# Shaping a minibinder against a SmpA/OmlA lipoprotein

Our target is a lipoprotein SmpA/OmlA domain-containing protein from Rhodospirillales, or possibly one domain of it. The site combines a short helical stretch, where leucines sit beside a glutamate, with a proline-rich loop and an acidic loop leading into a strand.

Here is the target: MAALPLLMAACAETPAPRHRPLAPELPAGGLVGLTGPELPLLLGTPALRRSEPPAEIWQYSARDCLLHVFLYLDEDVLSVRHADARDRRGKPVDVNACAGRVGAEAAARAAARGGA

And here is the starting minibinder, 88 residues long: SKLLEEMLKIAKRIANDKNISLEEIKKLLKKLLEKLKKIDPDTAEYLGEQAEKIKKEKDEKKAIEGFRAIARVILYKLKKIEKEEKAQ

A model of the two together, with the target as the first chain:
């Protein structure tokens, strides 16, 4: 019942492109090769970072999937060598689709923080 | 488009030019973010916040790598837009 103001602001006004914030785009090749400084810009802050030398494992979650990113030092910069994505049942899903979802949810959370 | 070409040049310079100073990187990145605001204001706001955090970094090498990471992320976005324009 209280959804009417949101609909009027978000949907009813418009052919003008008033859509929710878009997450930054992944490169065409996906996550492999992205650096430690790049990854949070695309996916947001990881829910968990584990140091398991020689790797770091960064864990992200989205509504429908869990993403683990495996980073290794390459000339003093952490770089992604591998990523794994699973649905809520533990079955493999597309890594890039999961990463895109993670990034979109991070962007949506950032936008929502501006509420009064 | 001409805006997209200008943005691509700036982003590539920040990301790839090994001889560019930190001060010039900051100047170019500010220009790039202002231009990005015209195309994708929410991404520009988000990356601007990340740039402000990087300005507080005391290690110059880490600051440069952080700013270059922002430029590369913008570059990925710009390349996708360029591809979509050609497909239309």
């Amino acid at each position: 019942m209280a959804a009417l103001p949101l609909l009027m602001a978000a949907c009813a006004e418009t052919p003008a492109p008033r859509h929710r914030p878009l997450a930054p785009e992944l490169p065409a090749g996906g996550l492999v090769g992205l650096t430690g400084p790049e990854l949070p810009l695309l996916l947001g802050t990881p829910a968990l970072r584990r140091s398991e030398p020689p790797a770091e494992i960064w864990q992200y979650s989205a509504r429908d999937c869990l993403l683990h990113v495996f980073l290794y030092l390459d000339e003093d910069v952490l770089s992604v060598r591998h990523a794994d994505a699973r649905d809520r049942r533990g079955k493999p899903v597309d890594v890039n689709a999961c990463a895109g979802r993670v990034g979109a949810e991070a962007a949506a959370r950032a936008a929502a923080r501006g509420g009064a | 488009s001409k805006l997209l070409e200008e943005m691509l040049k700036i982003a590539k310079r920040i990301a790839n030019d090994k001889n560019i100073s930190l001060e010039e990187i900051k100047k170019l990145l500010k220009k790039l973010l202002e231009k990005l605001k015209k195309i994708d204001p929410d991404t520009a706001e988000y990356l601007g916040e990340q740039a402000e955090k990087i300005k507080k970094e005391k290690d110059e090498k880490k600051a440069i790598e952080g700013f270059r990471a922002i430029a590369r992320v913008i570059l990925y976005k710009l390349k996708k837009i360029e591809k979509e324009e050609k497909a239309q």

Every structure and binding effect we discuss is inferred by computation, and none has been measured.

At the start, the binder's fourth helix makes most of the contacts. Its Ala69 rests on target Pro37 and Glu38, while its Arg72 forms a salt bridge, and its Tyr76 a hydrogen bond, with that glutamate. Binder Ile70 and Val73, with Gln50 from the third helix, gather around target Leu41. Farther along, binder Lys77 and Lys80 pair with target Glu25. Each variant is made from the best design so far, which we call the working design, and compared with it. Edits are always in the binder.

## The fourth helix and the target's glutamates

We begin with Ala69 to Leu and Arg72 to Leu, and get a large predicted loss. The variant has no reliable placement on the target, so we can reason only from the old contacts. Leucine may be too bulky where alanine lay against target Pro37 and Glu38, and it cannot replace arginine's salt bridge.

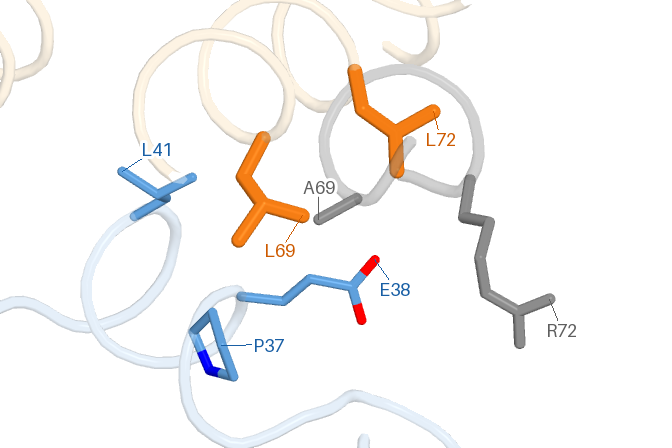
Ala69 to Leu and Arg72 to Leu near target Pro37, Glu38 and Leu41, with old side chains gray, new ones orange and target residues blue. The close-ups each come from a single predicted structure, whose polar contacts are dashed; the description keeps to bonds found in a majority of the models.

Ile70 to Trp with Tyr76 to Ile comes out far behind in the prediction, again without a dependable pose. Tryptophan may crowd target Leu41. Isoleucine, meanwhile, lacks both the ring that lay on target Pro27 and Leu34 and the hydroxyl for bonding to Glu38. Either edit could be responsible.

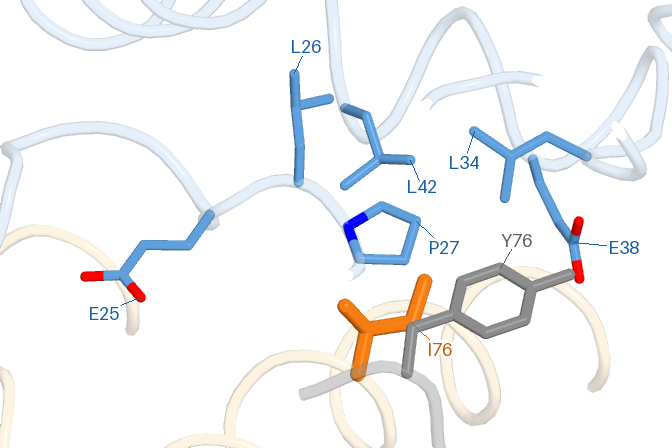
Tyr76 to Ile, with target Pro27, Leu34, Glu38 and Leu42.

Next, Ala69 to His and Lys80 to His give a predicted loss. Where this variant sits is uncertain. We have again enlarged the alanine facing target Pro37, and a shorter, mostly neutral histidine is probably a poorer partner than lysine for target Glu25.

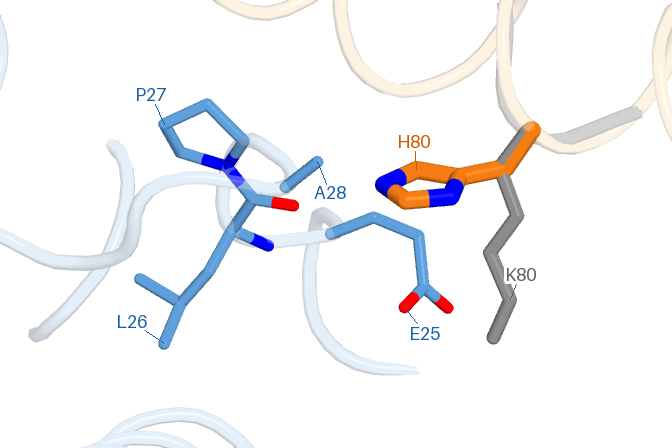
Lys80 to His near target Glu25 and Pro27, with the variant laid onto the earlier design's pose.

Thr43 to Leu with Lys77 to Arg comes out ahead in the prediction. On the third helix, threonine only grazed target Leu22, whereas leucine settles against target Pro24, a good match for a nonpolar side chain. Arginine keeps the salt bridge to target Glu25 and adds packing against it, although binder Arg72 loses its bridge to target Glu38. The added packing plausibly explains the gain, and both edits enter the working design.

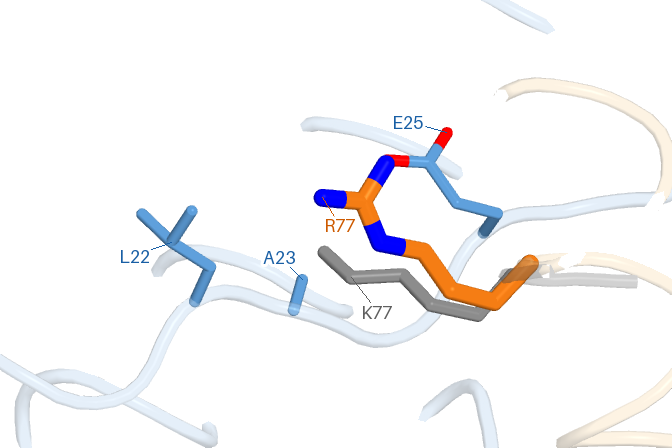
Lys77 to Arg, with target Leu22, Ala23 and Glu25.

## The edges of the site and the charged contacts

Now take Asp42 to His, Glu65 to Lys and Lys80 to Glu: the predicted loss is large. No trustworthy pose emerges. The first two positions had only glancing contact, but binder Lys80 paired with target Glu25, so reversing its charge may turn attraction into repulsion. With the edits combined, that remains a suspicion.

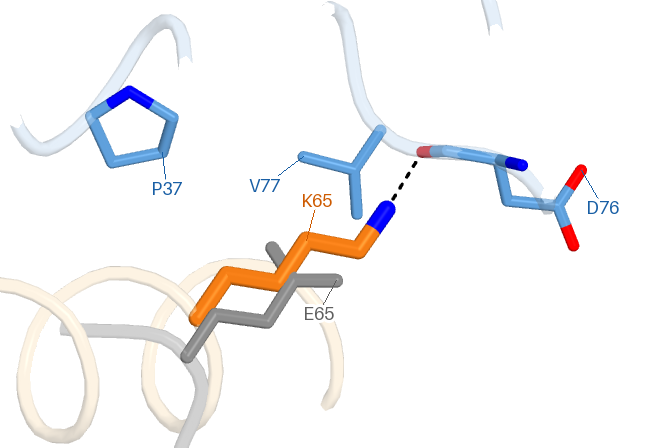
Glu65 to Lys, with target Pro37, Asp76 and Val77.

Asp42 to Ser with Arg72 to His also falls far behind in the prediction. Serine trades faint contact with target His19, Arg20 and Pro21 for faint contact with Leu22, and histidine still lies against target Glu38. Elsewhere, binder Arg77 loses its salt bridge to target Glu25. Weaker charge pairing may contribute, but these modest changes hardly explain so large a drop.

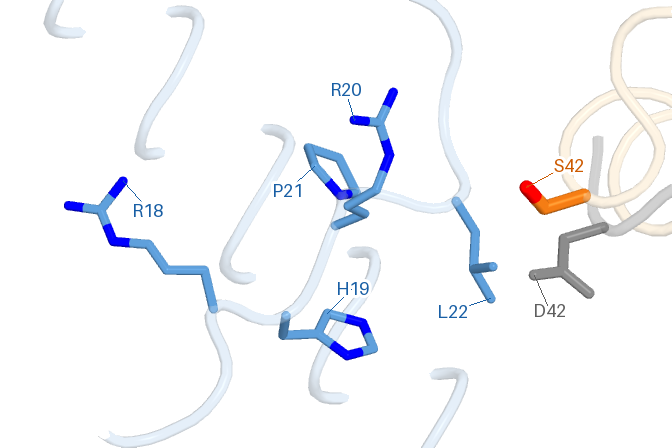
Asp42 to Ser beside the target loop from Arg18 to Leu22.

With Glu65 to Ile and Arg72 to Glu, we see another large predicted loss. The binder cannot be placed with confidence. Glutamate at position 72 would face target Glu38, making repulsion a likely cause, though we cannot separate it from the effect of isoleucine near target Pro37 and Val77.

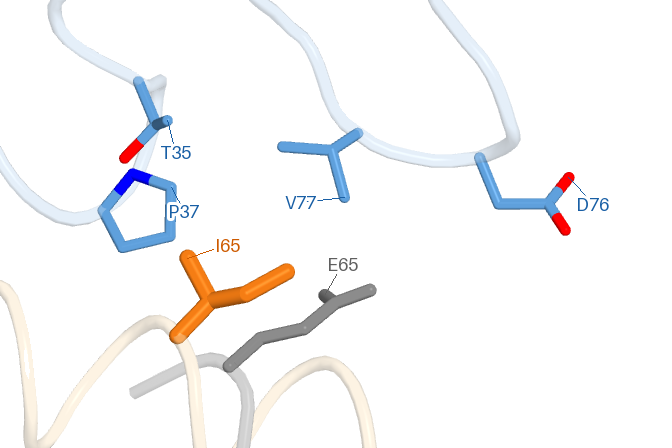
Glu65 to Ile, with target Thr35, Pro37, Asp76 and Val77.

Asp42 to Glu and Arg77 to Gly leave the variant behind in the prediction. Neither new residue keeps a lasting contact, and the binder shifts. Glycine removes the side chain that paired with target Glu25 and may also loosen the helix. Binder Arg72 regains its bridge to target Glu38, which apparently does not compensate.

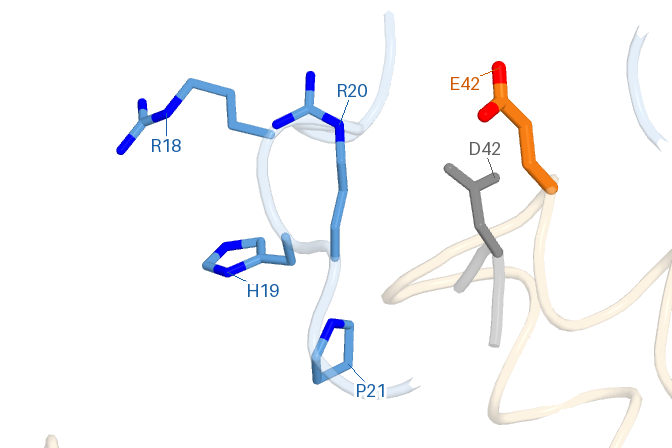
Asp42 to Glu, with target Arg18, His19, Arg20 and Pro21.

The combination of Leu43 to Tyr, Lys61 to Tyr and Arg72 to Glu brings a large predicted loss. With no settled pose, we have several candidate reasons. Tyrosine may fit target Pro24 less well than leucine, replacing binder Lys61 removes a salt bridge to target Asp76, and an acid once more faces target Glu38.

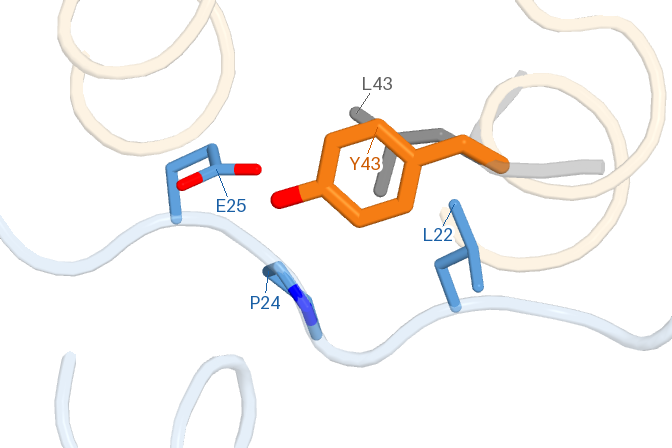
Leu43 to Tyr near target Leu22, Pro24 and Glu25, with the variant laid onto the earlier design's pose.

## Around the target's leucines

Pro41 to Gln with Tyr76 to Leu produces a predicted loss. Binder position 41 has no consistent contact before or after. Leucine at 76 keeps target Pro27 and reaches Leu42, but gives up Leu34 and the hydrogen bond to Glu38. The binder also moves, and its Tyr46 loses a hydrogen bond to the backbone of target Leu41. Those lost polar contacts may be the cost.

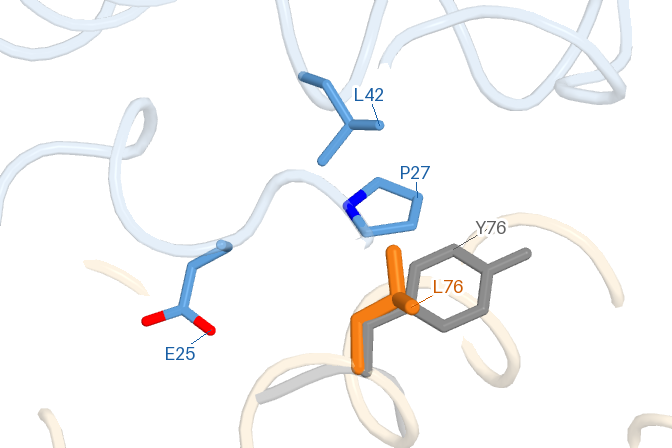
Tyr76 to Leu near target Glu25, Pro27 and Leu42, with the old binder laid onto the new pose.

Pro41 to Glu, Leu47 to Val and Val73 to Phe together come out far behind in the prediction. We get no reliable arrangement of the complex. Of the original residues, only Val73 steadily touched the target, nestling among its Pro24, Leu41 and Leu42. Phenylalanine may overfill that space, though valine at 47 could also disturb the binder's third helix.

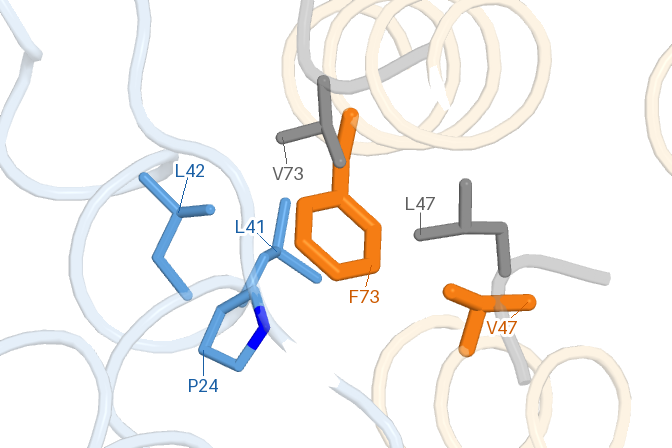
Val73 to Phe and Leu47 to Val, with target Pro24, Leu41 and Leu42.

For Glu65 to Gln with Tyr76 to Arg, the result is a predicted gain. Where glutamate only brushed the surface, glutamine hydrogen-bonds to the backbone of target Asp76 and rests on Val77; a neutral amide probably suits that acidic loop better. Arginine stays on target Pro27, leaves Leu34, and turns the hydrogen bond with Glu38 into a salt bridge.

Elsewhere, binder Arg72 recovers its bridge to target Glu38, binder Arg77 loses its bridge to target Glu25, and binder Val73 slips off target Leu42. We carry both edits forward without knowing which matters more.

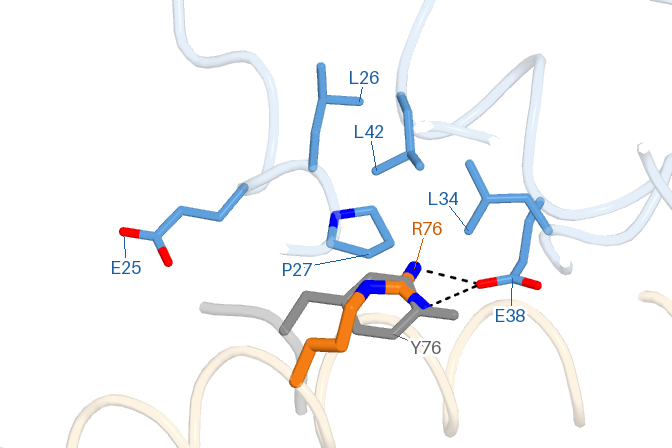
Tyr76 to Arg, with target Glu25, Pro27, Leu34 and Glu38.

Asn19 to Lys, Leu47 to Met and Gln50 to Glu put the next variant ahead in the prediction. The lysine, in a binder loop, has no regular contact. Methionine just reaches target Leu41, and glutamate leans on that leucine as glutamine did.

The edited residues explain little, so the benefit may be indirect. Binder Tyr46 now meets target Arg20, binder Val73 returns to target Leu42, and binder Arg76 hydrogen-bonds to the backbone of target Glu25. All three edits join the working design.

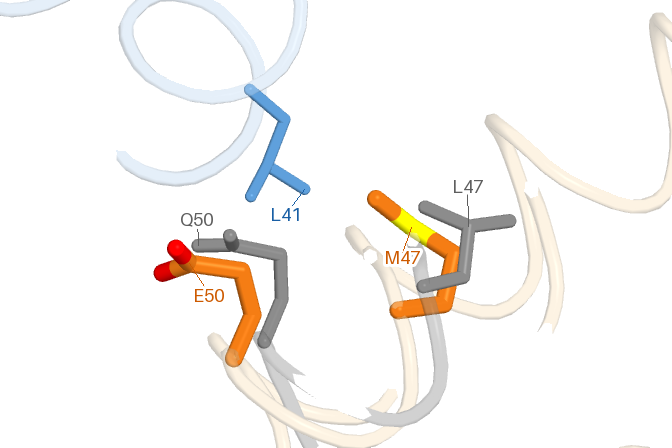
Gln50 to Glu and Leu47 to Met beside target Leu41.

## Along the proline-rich loop

Met47 to Ile with Lys80 to Tyr gives a large predicted loss. Isoleucine drops the light touch on target Leu41, and tyrosine exchanges the salt bridge with target Glu25 for packing on Pro24. Binder Tyr46 comes away from target Arg20 and Pro24, and binder Lys18 loses its bridge to target Glu75. The new ring contact seems a poor trade for these scattered losses.

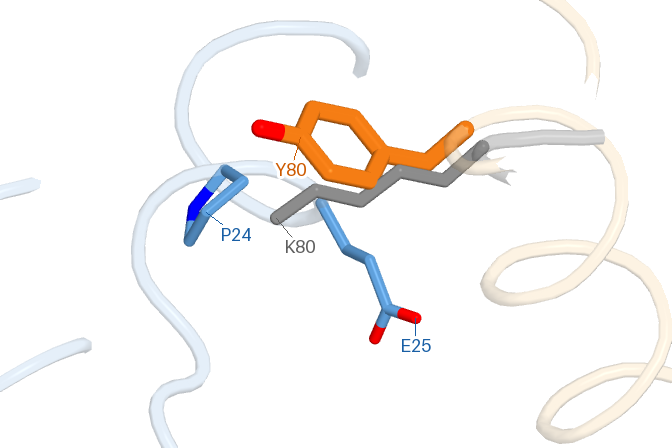
Lys80 to Tyr, with target Pro24 and Glu25.

Asp42 to Leu with Arg76 to Val comes out about level in the prediction. Leucine gains packing against target His19. Valine lies on target Glu25 and Pro27 but forfeits arginine's salt bridge and backbone hydrogen bond, while binder Tyr46 leaves target Arg20. New packing may offset these losses, so a polar residue at 76 appears dispensable in this setting. The working design stays as it is.

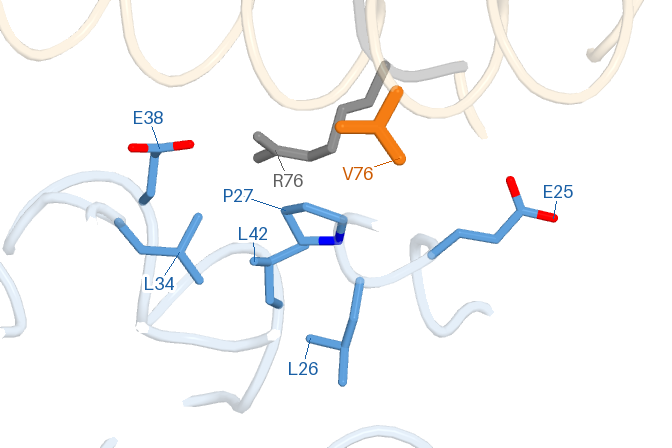
Arg76 to Val, with target Glu25, Pro27 and Glu38.

Glu49 to Ser, Arg76 to Lys and Lys80 to Val land far behind in the prediction. Serine loses a marginal contact with target Arg18. Lysine preserves the contacts with target Pro27 and Glu38 but not the backbone bond to Glu25, and valine cannot pair with that glutamate's charge. Binder Tyr46 and Val73 both leave target Pro24, suggesting a looser fit along the loop.

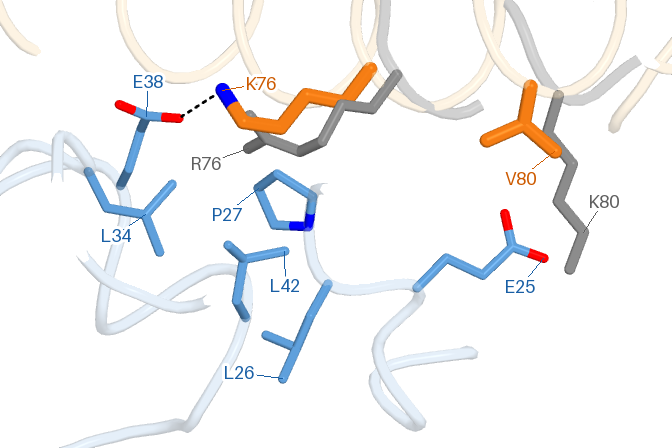
Arg76 to Lys and Lys80 to Val, with target Glu25, Pro27 and Glu38.

## The interface as a whole

The best design is the working design that carries Thr43 to Leu, Lys77 to Arg, Glu65 to Gln, Tyr76 to Arg, Asn19 to Lys, Leu47 to Met and Gln50 to Glu. It shows a large predicted gain over the start, with a confidently modelled interface.

Its sequence is: SKLLEEMLKIAKRIANDKKISLEEIKKLLKKLLEKLKKIDPDLAEYMGEEAEKIKKEKDEKKAIQGFRAIARVILRRLKKIEKEEKAQ

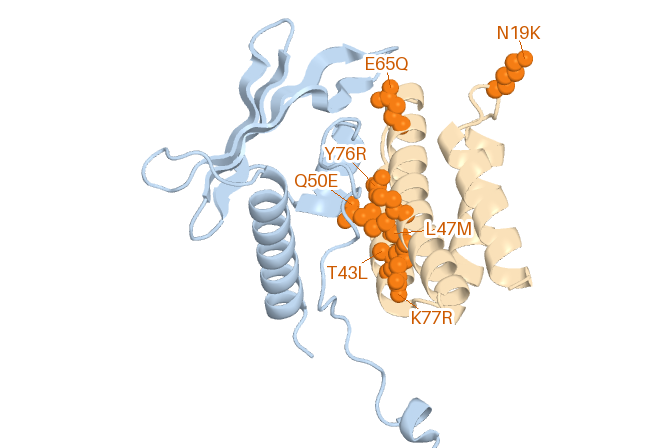
The final complex, with the target pale blue, the binder pale orange and side chains that differ from the start as orange spheres.

So what does this target want? In the middle, the predictions favor compact nonpolar side chains: binder Ala69 against target Pro37 and Glu38, and binder Val73 among target Pro24, Leu41 and Leu42. Binder Tyr46 spans target Arg20, Pro24 and Leu41 and hydrogen-bonds to that leucine's backbone, with binder Glu50 packed alongside.

Around this center, they favor complementary charges. Binder Lys80 pairs with target Glu25, binder Arg72 and Arg76 face target Glu38, binder Lys18 meets target Glu75, and binder Glu45 meets target Arg18. A neutral amide at binder position 65 reaches the backbone of target Asp76.

Because edits always come in groups here, the cautions are inferences. The predictions argue against adding bulk at binder positions 69, 70 and 73, putting glycine at 77, or removing the positive charge at 72 or 80.